Side-chain swaps in a nanobody against the mite allergen Gly d 2.02

The target is the mite group 2 allergen Gly d 2.02 from Glycyphagus domesticus: GKMKFKDCGKGEVTELDITDCSGDFCVIHRGKPLTLEAKFAANQDTTKATIKVLAKVAGTPIQVPGLETDGCKFVKCPIKKGDPIDFKYTTTVPAILPKVKAEVTAELVGDHGVLACGRFGRQVE

The starting nanobody, numbered sequentially along its chain: QVQLQESGGGLVQAGGSLRVSCAASGRTSRIYMIAWFRQAPGKEREFLAAMNRYGLISYGDSVRGRFTISRDYAKNSVDLQLDGLRPEDTAVYYCAALVLVDPDDEGELDPYWGQGTQVTVSS

Structure prediction before any mutation:
Amino acid sequence: GKMKFKDCGKGEVTELDITDCSGDFCVIHRGKPLTLEAKFAANQDTTKATIKVLAKVAGTPIQVPGLETDGCKFVKCPIKKGDPIDFKYTTTVPAILPKVKAEVTAELVGDHGVLACGRFGRQVE
Amino acid sequence: QVQLQESGGGLVQAGGSLRVSCAASGRTSRIYMIAWFRQAPGKEREFLAAMNRYGLISYGDSVRGRFTISRDYAKNSVDLQLDGLRPEDTAVYYCAALVLVDPDDEGELDPYWGQGTQVTVSS
């Protein structure tokens, strides 16, 4: 469902939806599928879109391992400035993760900088 | 209560190999995860690889296929084998540990960082 999130870009993301989540809290389960959907308008022309996901665990930023980073597998590249983007990313929650509460920063980066960025809280189980 | 010491850095020509090691001391039985990072001048710290206490491994995309994380039981270390080195791999390589506050509960972890080891790749 729709999630509350903190903007870490320039307000590009208008909606964030995550499987089996709503509001400002979400429990995610190791080894289970997760779909994240973000809607935004492209702020640049870009030939690529790189997915970066960081989890802050007990104050320590940890890049979430095992996730696909090529965003062009989920949206058509090249992207033109002004294009409406419905970025739908499906992944399996990595089993390597500890069972902790984490702040996740998810961003999509193009040739000329951040395309979209959102920050939200998670409980890993 | 965990201390980490990296070793094995140095100067190598492009195409060469190095093995960096992360030796842990102190309450090492509480380590949940050891991870390797690197930081080049003027850049943010980059994740390379991690191994948890159950032996599960993950790699960063930029180094997948070139770097290999492993446990060396004889040295009691977590090592990162760096193959096919390029000048852009020049950086300080750091290990980090996430350590259980309660040995029976993964819900609370303390981070520890090593001092780093320099890897320099010449063209």
């Amino acid at each position: 469902g729709k999630m509350k999130f903190k903007d870490c870009g320039k307000g590009e993301v208008t909606e964030l939806d995550i499987t089996d989540c709503s509001g400002d809290f979400c429990v995610i389960h190791r080894g289970k599928p997760l779909t994240l959907e973000a809607k935004f308008a492209a702020n640049q022309d870009t030939t690529k879109a790189t997915i970066k996901v960081l989890a802050k665990v007990a104050g320590t930023p940890i890049q979430v391992p095992g996730l696909e980073t090529d965003g062009c597998k989920f949206v058509k590249c090249p992207i033109k400035k002004g294009d409406p983007i419905d970025f739908k990313y499906t992944t399996t929650v990595p089993a390597i993760l500890p069972k902790v509460k984490a702040e996740v920063t998810a961003e999509l980066v193009g040739d000329h900088g951040v395309l979209a960025c959102g920050r939200f809280g998670r409980q890993v189980e | 209560q965990v201390q980490l010491q990296e070793s094995g850095g140095g100067l190598v020509q492009a195409g060469g190999s190095l093995r960096v090691s992360c030796a842990a001391s102190g309450r090492t039985s509480r380590i949940y995860m050891i991870a390797w990072f690197r930081q080049a001048p003027g850049k943010e710290r980059e994740f390379l690889a991690a191994m948890n206490r159950y032996g599960l491994i993950s790699y960063g995309d930029s180094v997948r296929g070139r770097f290999t994380i492993s446990r060396d039981y004889a040295k009691n270390s977590v090592d990162l084998q760096l193959d096919g080195l390029r000048p852009e791999d020049t950086a300080v390589y750091y290990c980090a540990a996430l350590v259980l506050v309660d040995p029976d509960d993964e819900g609370e972890l303390d981070p520890y960082w090593g001092q780093g080891t320099q890897v320099t790749v010449s063209s």

All structures and binding effects here come from computation, not measurement.

Is there any binding benefit from swapping the binder's leucine 98 to phenylalanine and glycine 107 to isoleucine, both in CDR3? None: the pair is a predicted liability. Leu98 originally rests against target Ile62, while Gly107 grazes target Lys99 and Val100. The mutant cannot be placed reliably, so contacts do not show which swap is responsible. The starting design remains the template, the one on which further swaps are made.

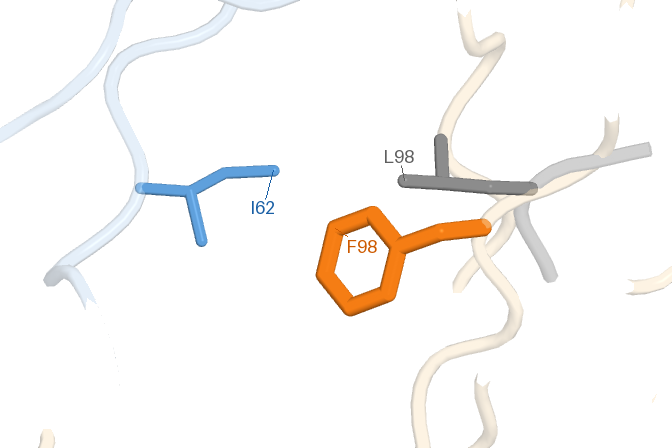
Leucine 98 to phenylalanine beside target Ile62, with the old side chain gray, the new one orange and the target blue. These views use one predicted model apiece and draw its polar contacts as dashes; the description keeps to bonds found in a majority of the models.

Will a mutant with serine 58 to glycine in CDR2 and leucine 98 to phenylalanine bind worse? No, it is predicted to bind better. Phe98 reaches target Val57, Ala58 and Thr60 as well as Ile62. Gly58 gives up serine's hydrogen bond to the backbone of target Gly66. The ring's wider cover of a largely nonpolar patch may outweigh that loss, though either swap could contribute. Both enter the template.

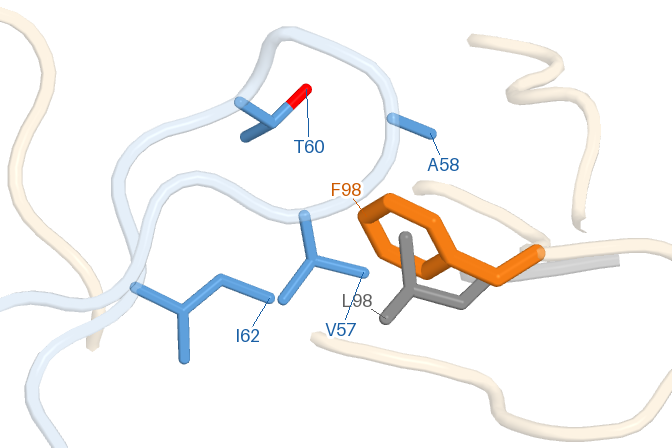
Leucine 98 to phenylalanine with target Val57, Ala58, Thr60 and Ile62.

How do glutamate 106 to lysine and glycine 107 to isoleucine, in CDR3, affect recognition? Predicted recognition suffers badly. In the template, Glu106 forms a salt bridge with target Arg30, and Gly107 shares a backbone hydrogen bond with target Lys99. No dependable arrangement emerges for the mutant, leaving the cause uncertain. The template stays.

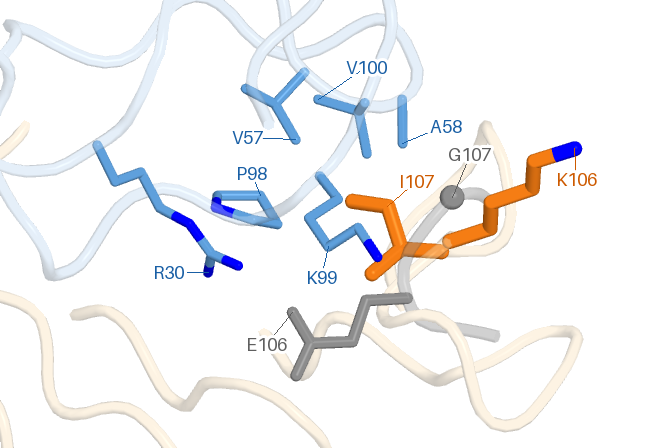
Glutamate 106 to lysine and glycine 107 to isoleucine, overlaid near target Arg30, Lys99 and Val100.

Does binding gain from leucine 56 to valine and glycine 58 to tyrosine, in CDR2? No, they are a large predicted liability and are dropped. Leu56 lies against target Ala95 and Ile96, and Gly58 sits close to target Pro65 and Ile96. Tyrosine may be too bulky for that space, although the mutant's placement is too uncertain to confirm it.

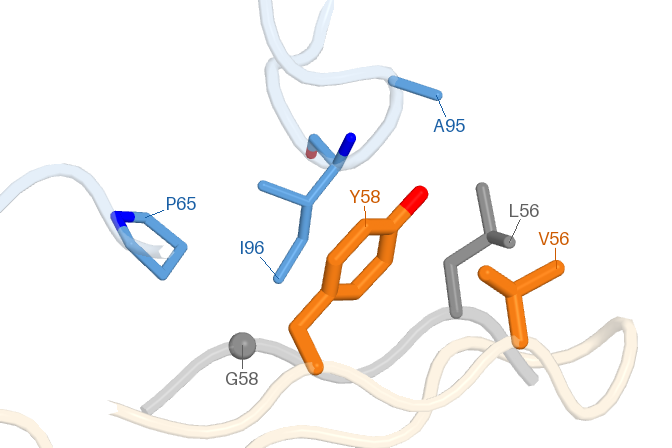
Leucine 56 to valine and glycine 58 to tyrosine with target Pro65, Ala95 and Ile96.

Is binding going to weaken with glycine 58 to alanine and, in CDR3, proline 111 to leucine? No, it is predicted to be far better. The binder's new Ala58 methyl group nestles against target Pro65 and Ile96. Where Pro111 met target Ala58, Leu111 meets target Thr60 and Ile62. Elsewhere, binder Glu44 gains a salt bridge with target Lys52. Both swaps plausibly improve the nonpolar fit, and both join the template.

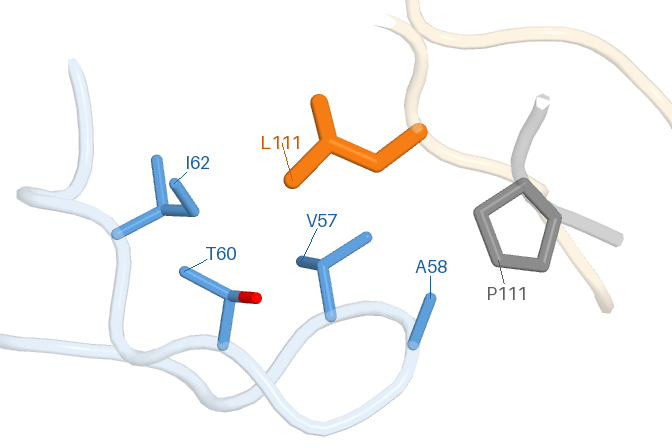
Proline 111 to leucine with target Val57, Ala58, Thr60 and Ile62.

What happens to recognition with asparagine 52 to glycine, in CDR2, and glutamate 106 to methionine? It falls sharply in the prediction. Gly52 loses asparagine's hydrogen bond to the backbone of target Ile96 and most of its packing there. Met106 leans on target Lys99 but cannot keep the salt bridge to Arg30. Either loss could matter, and the template is unchanged.

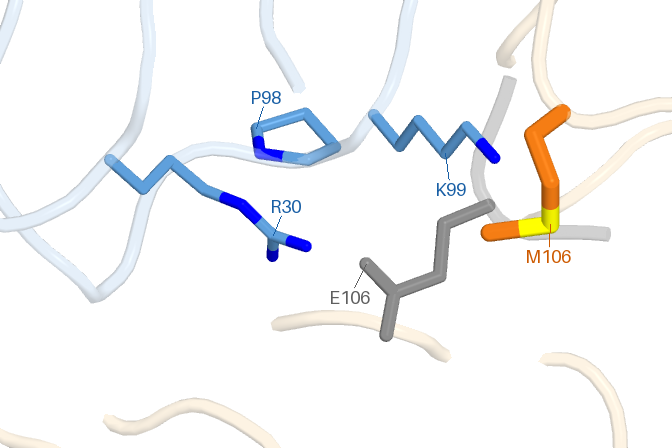
Glutamate 106 to methionine with target Arg30, Pro98 and Lys99.

Any benefit from tyrosine 32 to leucine, in CDR1, and asparagine 52 to aspartate? None: predicted binding is worse, so neither is kept. Tyr32 hydrogen-bonds to the backbone of target Ile96 and Leu97, whereas Leu32 only packs against target Pro98. Asp52 still touches target Ile96 but loses its hydrogen bond. This target loop probably favors hydrogen-bond donors, which neither new side chain supplies.

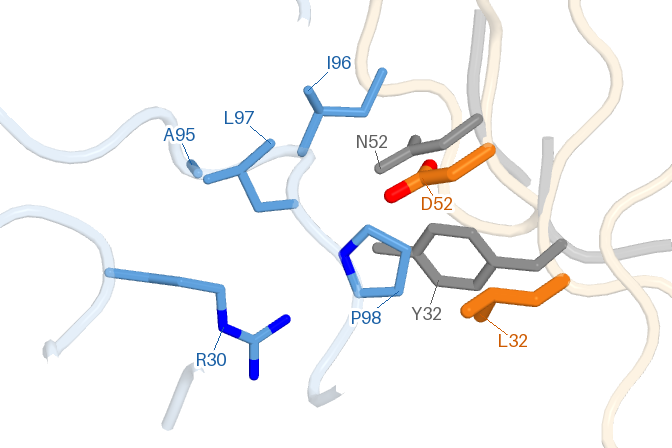
Tyrosine 32 to leucine and asparagine 52 to aspartate with target Ile96, Leu97 and Pro98.

Will leucine 56 to isoleucine and, in CDR3, leucine 109 to arginine make binding worse? Yes, far worse by prediction, and the template stands. Leu56 covers target Ala95 and Ile96, and Leu109 covers target Pro98 and Val100. A charged arginine would plausibly suit that greasy spot poorly, but the mutant has no trustworthy bound structure and the two effects cannot be separated.

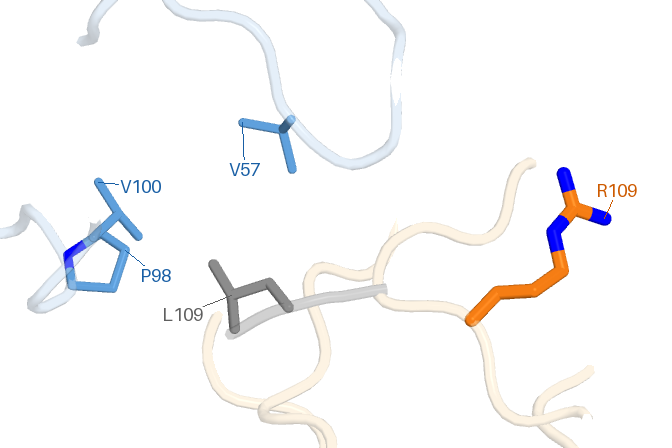
Leucine 109 to arginine, overlaid near target Val57, Pro98 and Val100.

How does recognition respond to leucine 56 to tyrosine and glutamate 106 to aspartate? It looks essentially the same in the model. Tyr56 takes over leucine's contacts with target Ala95 and Ile96, while the shorter Asp106 makes no lasting contact. The salt bridge to target Arg30 thus seems dispensable, unless tyrosine compensates. The template is retained.

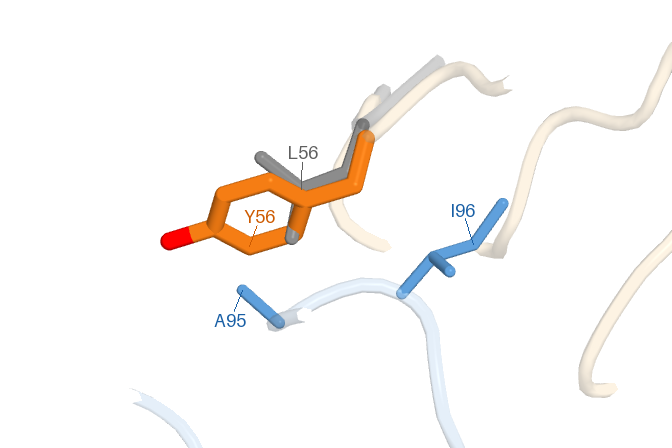
Leucine 56 to tyrosine with target Ala95 and Ile96.

Is anything gained from asparagine 52 to phenylalanine and glycine 107 to arginine? No, they are a heavy predicted liability and are discarded. The binder shifts, and Phe52 lies against target Pro65 instead of hydrogen-bonding to Ile96. Arg107 finds a salt bridge with target Glu125, which apparently cannot make up for the disturbed fit.

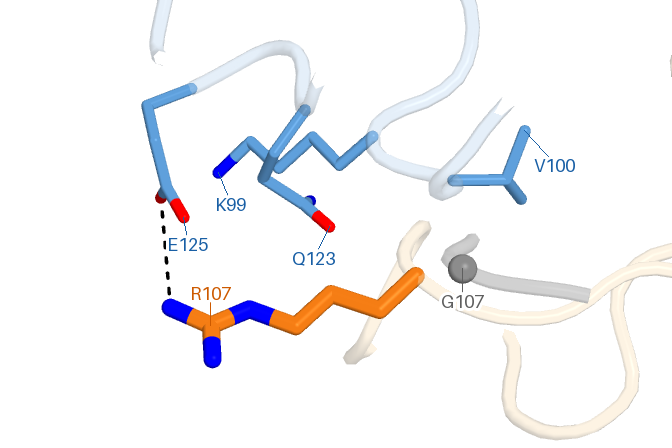
Glycine 107 to arginine with target Lys99, Val100, Gln123 and Glu125.

Does a mutant with leucine 56 to glutamate and, in CDR3, leucine 100 to proline bind worse? No, it is expected to bind about equally, and the template stays. Glu56 still rests on target Ala95 and Ile96, suggesting a tolerant position. Binder residue 100 has no persistent contact in either form. Binder Glu106 loses its bonds to target Arg30 and Lys99, while binder Gly107 gains a backbone hydrogen bond with target Lys101.

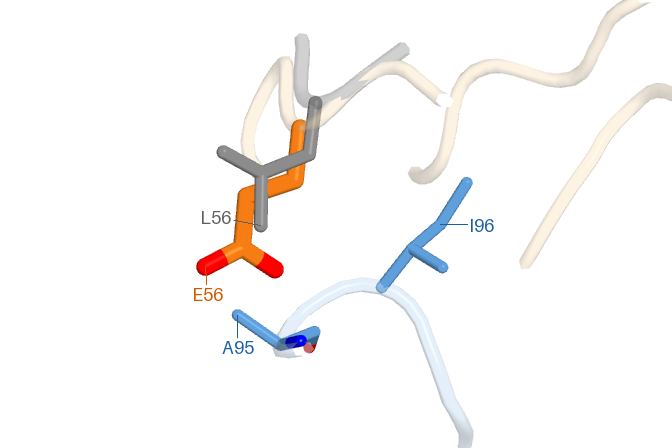
Leucine 56 to glutamate with target Ala95 and Ile96.

What do phenylalanine 98 to proline and leucine 109 to alanine do to recognition? Computed recognition suffers greatly, so both are left behind. Phe98 presses on target Val57 and Ile62, and Leu109 on target Pro98 and Val100. The mutant's position is unresolved, but smaller side chains would probably strip away hydrophobic contact, and proline may also distort CDR3.

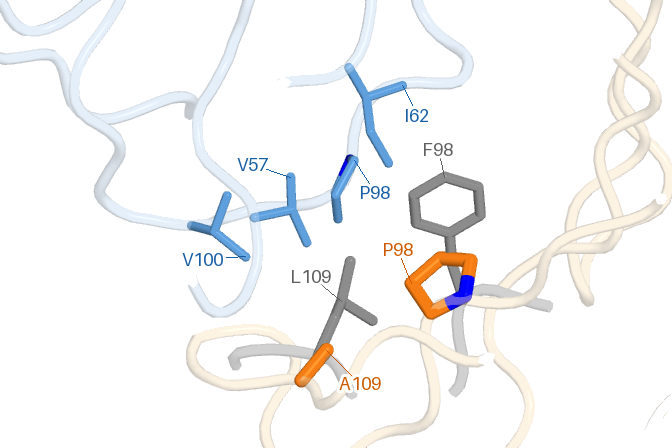
Phenylalanine 98 to proline and leucine 109 to alanine with target Val57, Ile62, Pro98 and Val100.

Does binding benefit from tyrosine 32 to serine and phenylalanine 98 to methionine? No, it is predicted to worsen, and neither swap is adopted. Ser32 loses the hydrogen bonds to target Ile96 and Leu97 and only brushes Pro98. Met98 loses target Val57 and scarcely reaches Ile62. Both positions may need the reach of an aromatic ring.

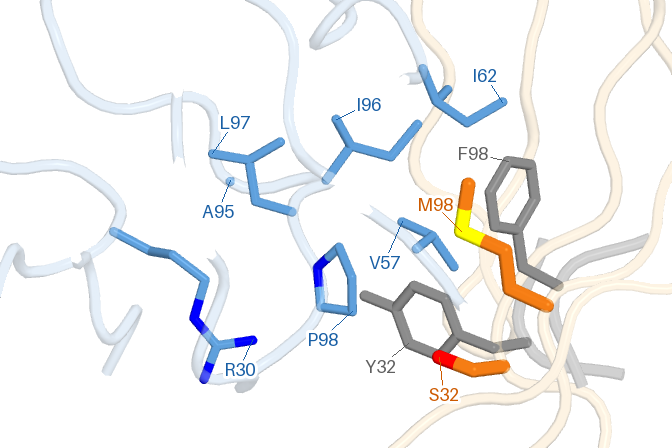
Tyrosine 32 to serine and phenylalanine 98 to methionine with target Val57, Ile62, Ile96, Leu97 and Pro98.

Will alanine 50 to tyrosine, in CDR2, and glycine 107 to tryptophan weaken binding? Yes, predicted binding is far worse, and the template holds. Ala50 lightly touches target Ile96, and Gly107 skims target Lys99, Val100 and Lys101. One or both large rings may crowd the interface, though there is no reliable mutant complex to show it.

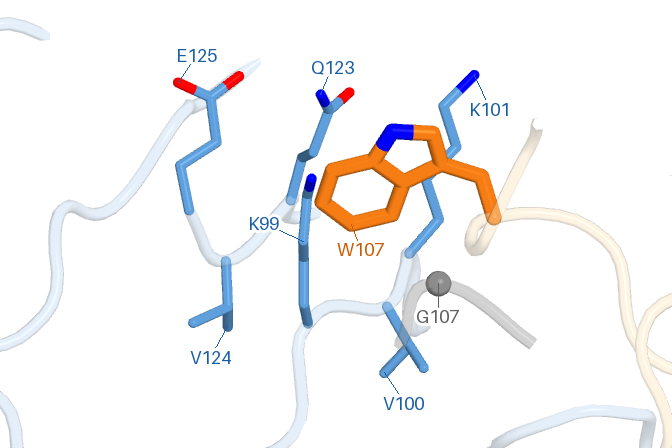
Glycine 107 to tryptophan with target Lys99 to Lys101 and Gln123 to Glu125.

How is recognition affected by asparagine 52 to phenylalanine and glutamate 106 to aspartate? It drops steeply in the model, so the template remains. Asp106 keeps the salt bridge to target Arg30, but the binder shifts and Phe52 lies on target Pro65 and Ile96 without asparagine's hydrogen bond. Aspartate 106 appears in an earlier neutral mutant, while every mutant lacking Asn52 fares worse, making position 52 the likelier cause.

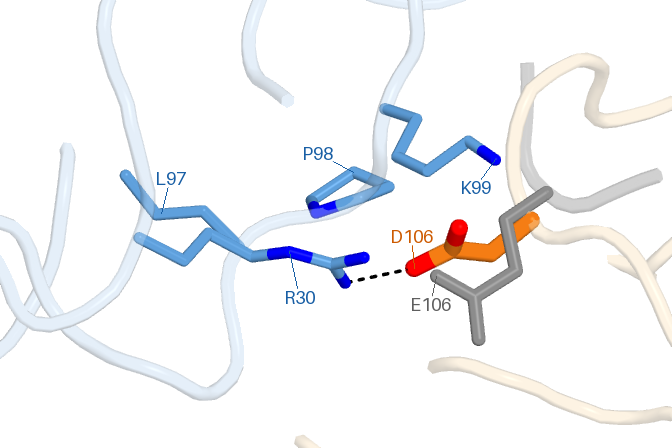
Glutamate 106 to aspartate with target Arg30, Leu97, Pro98 and Lys99.

Any binding benefit from glutamate 106 to lysine and glycine 107 to isoleucine on the present template? Yes, a predicted benefit, and both are carried forward. Lys106 gives up the bonds to target Arg30 and Lys99, and both new side chains only skim target Lys99 to Lys101. Binder Leu109 gains contact with target Val57, but the contacts do not clearly explain the improvement. The same pair fares far worse without binder Ala58 and Leu111, so its effect depends on the surrounding design.

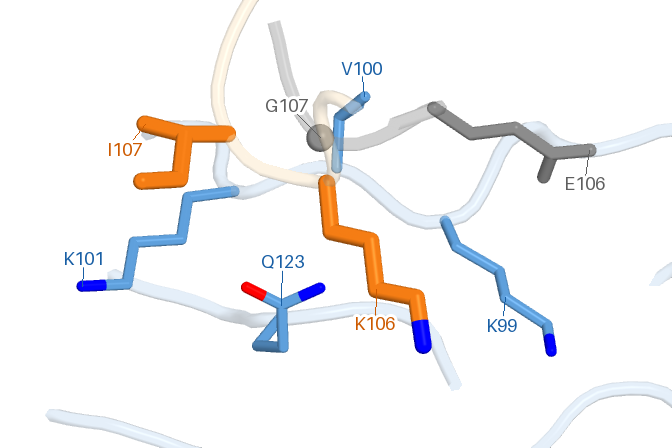
Glutamate 106 to lysine and glycine 107 to isoleucine, overlaid near target Lys99, Val100, Lys101 and Gln123.

Is a mutant with alanine 58 to valine and leucine 109 to phenylalanine going to bind worse? Yes, it is predicted to bind far worse and is set aside. Binder Ala58 fits against target Pro65 and Ile96, and Leu109 against target Val57, Pro98 and Val100. The mutant finds no convincing placement, perhaps because one or both larger side chains overfill their space.

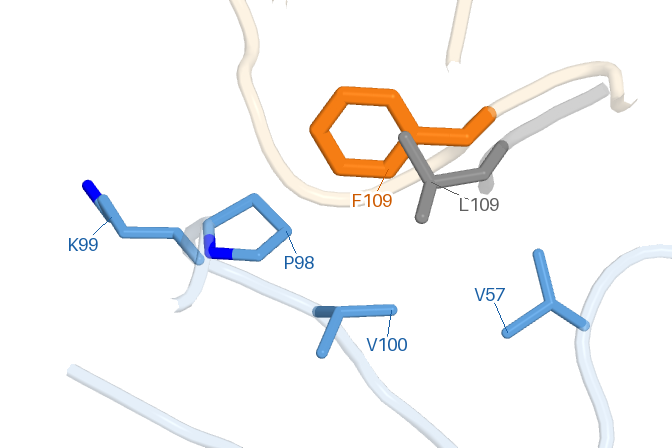
Leucine 109 to phenylalanine with target Val57, Pro98, Lys99 and Val100.

The best design overall carries Ala58, Phe98, Lys106, Ile107 and Leu111, and is predicted to bind far better than the start: QVQLQESGGGLVQAGGSLRVSCAASGRTSRIYMIAWFRQAPGKEREFLAAMNRYGLIAYGDSVRGRFTISRDYAKNSVDLQLDGLRPEDTAVYYCAAFVLVDPDDKIELDLYWGQGTQVTVSS

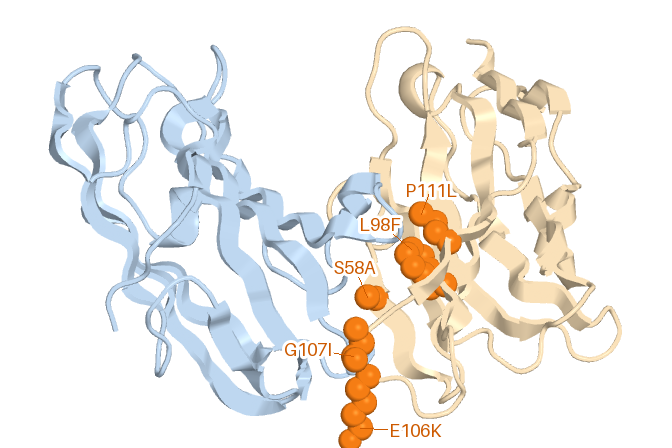
The whole final complex, with the target pale blue, the binder pale orange and side chains that differ from the start as orange spheres.

The predictions favor a binder that holds two regions of this target. At the target loop from Ala95 to Pro98, they favor binder Tyr32 and Asn52, which hydrogen-bond to the backbone, and a small alanine at binder position 58 against target Pro65 and Ile96. Across target Val57, Thr60, Ile62 and Val100, they favor hydrophobic cover from binder Phe98, Leu109 and Leu111, supported by framework Phe37 and Trp113.

Binder position 56 appears to accept leucine, tyrosine or glutamate, and the salt bridge from position 106 seems optional. Lys106 with Ile107 is favored only once Ala58 and Leu111 are present. Because the swaps come in pairs, single-position preferences remain inferences. With that caution, the predictions argue against replacing the binder's Tyr32 or Asn52, adding bulk at 50 or going beyond alanine at 58, removing the ring at 98, or making Leu109 smaller, larger or charged.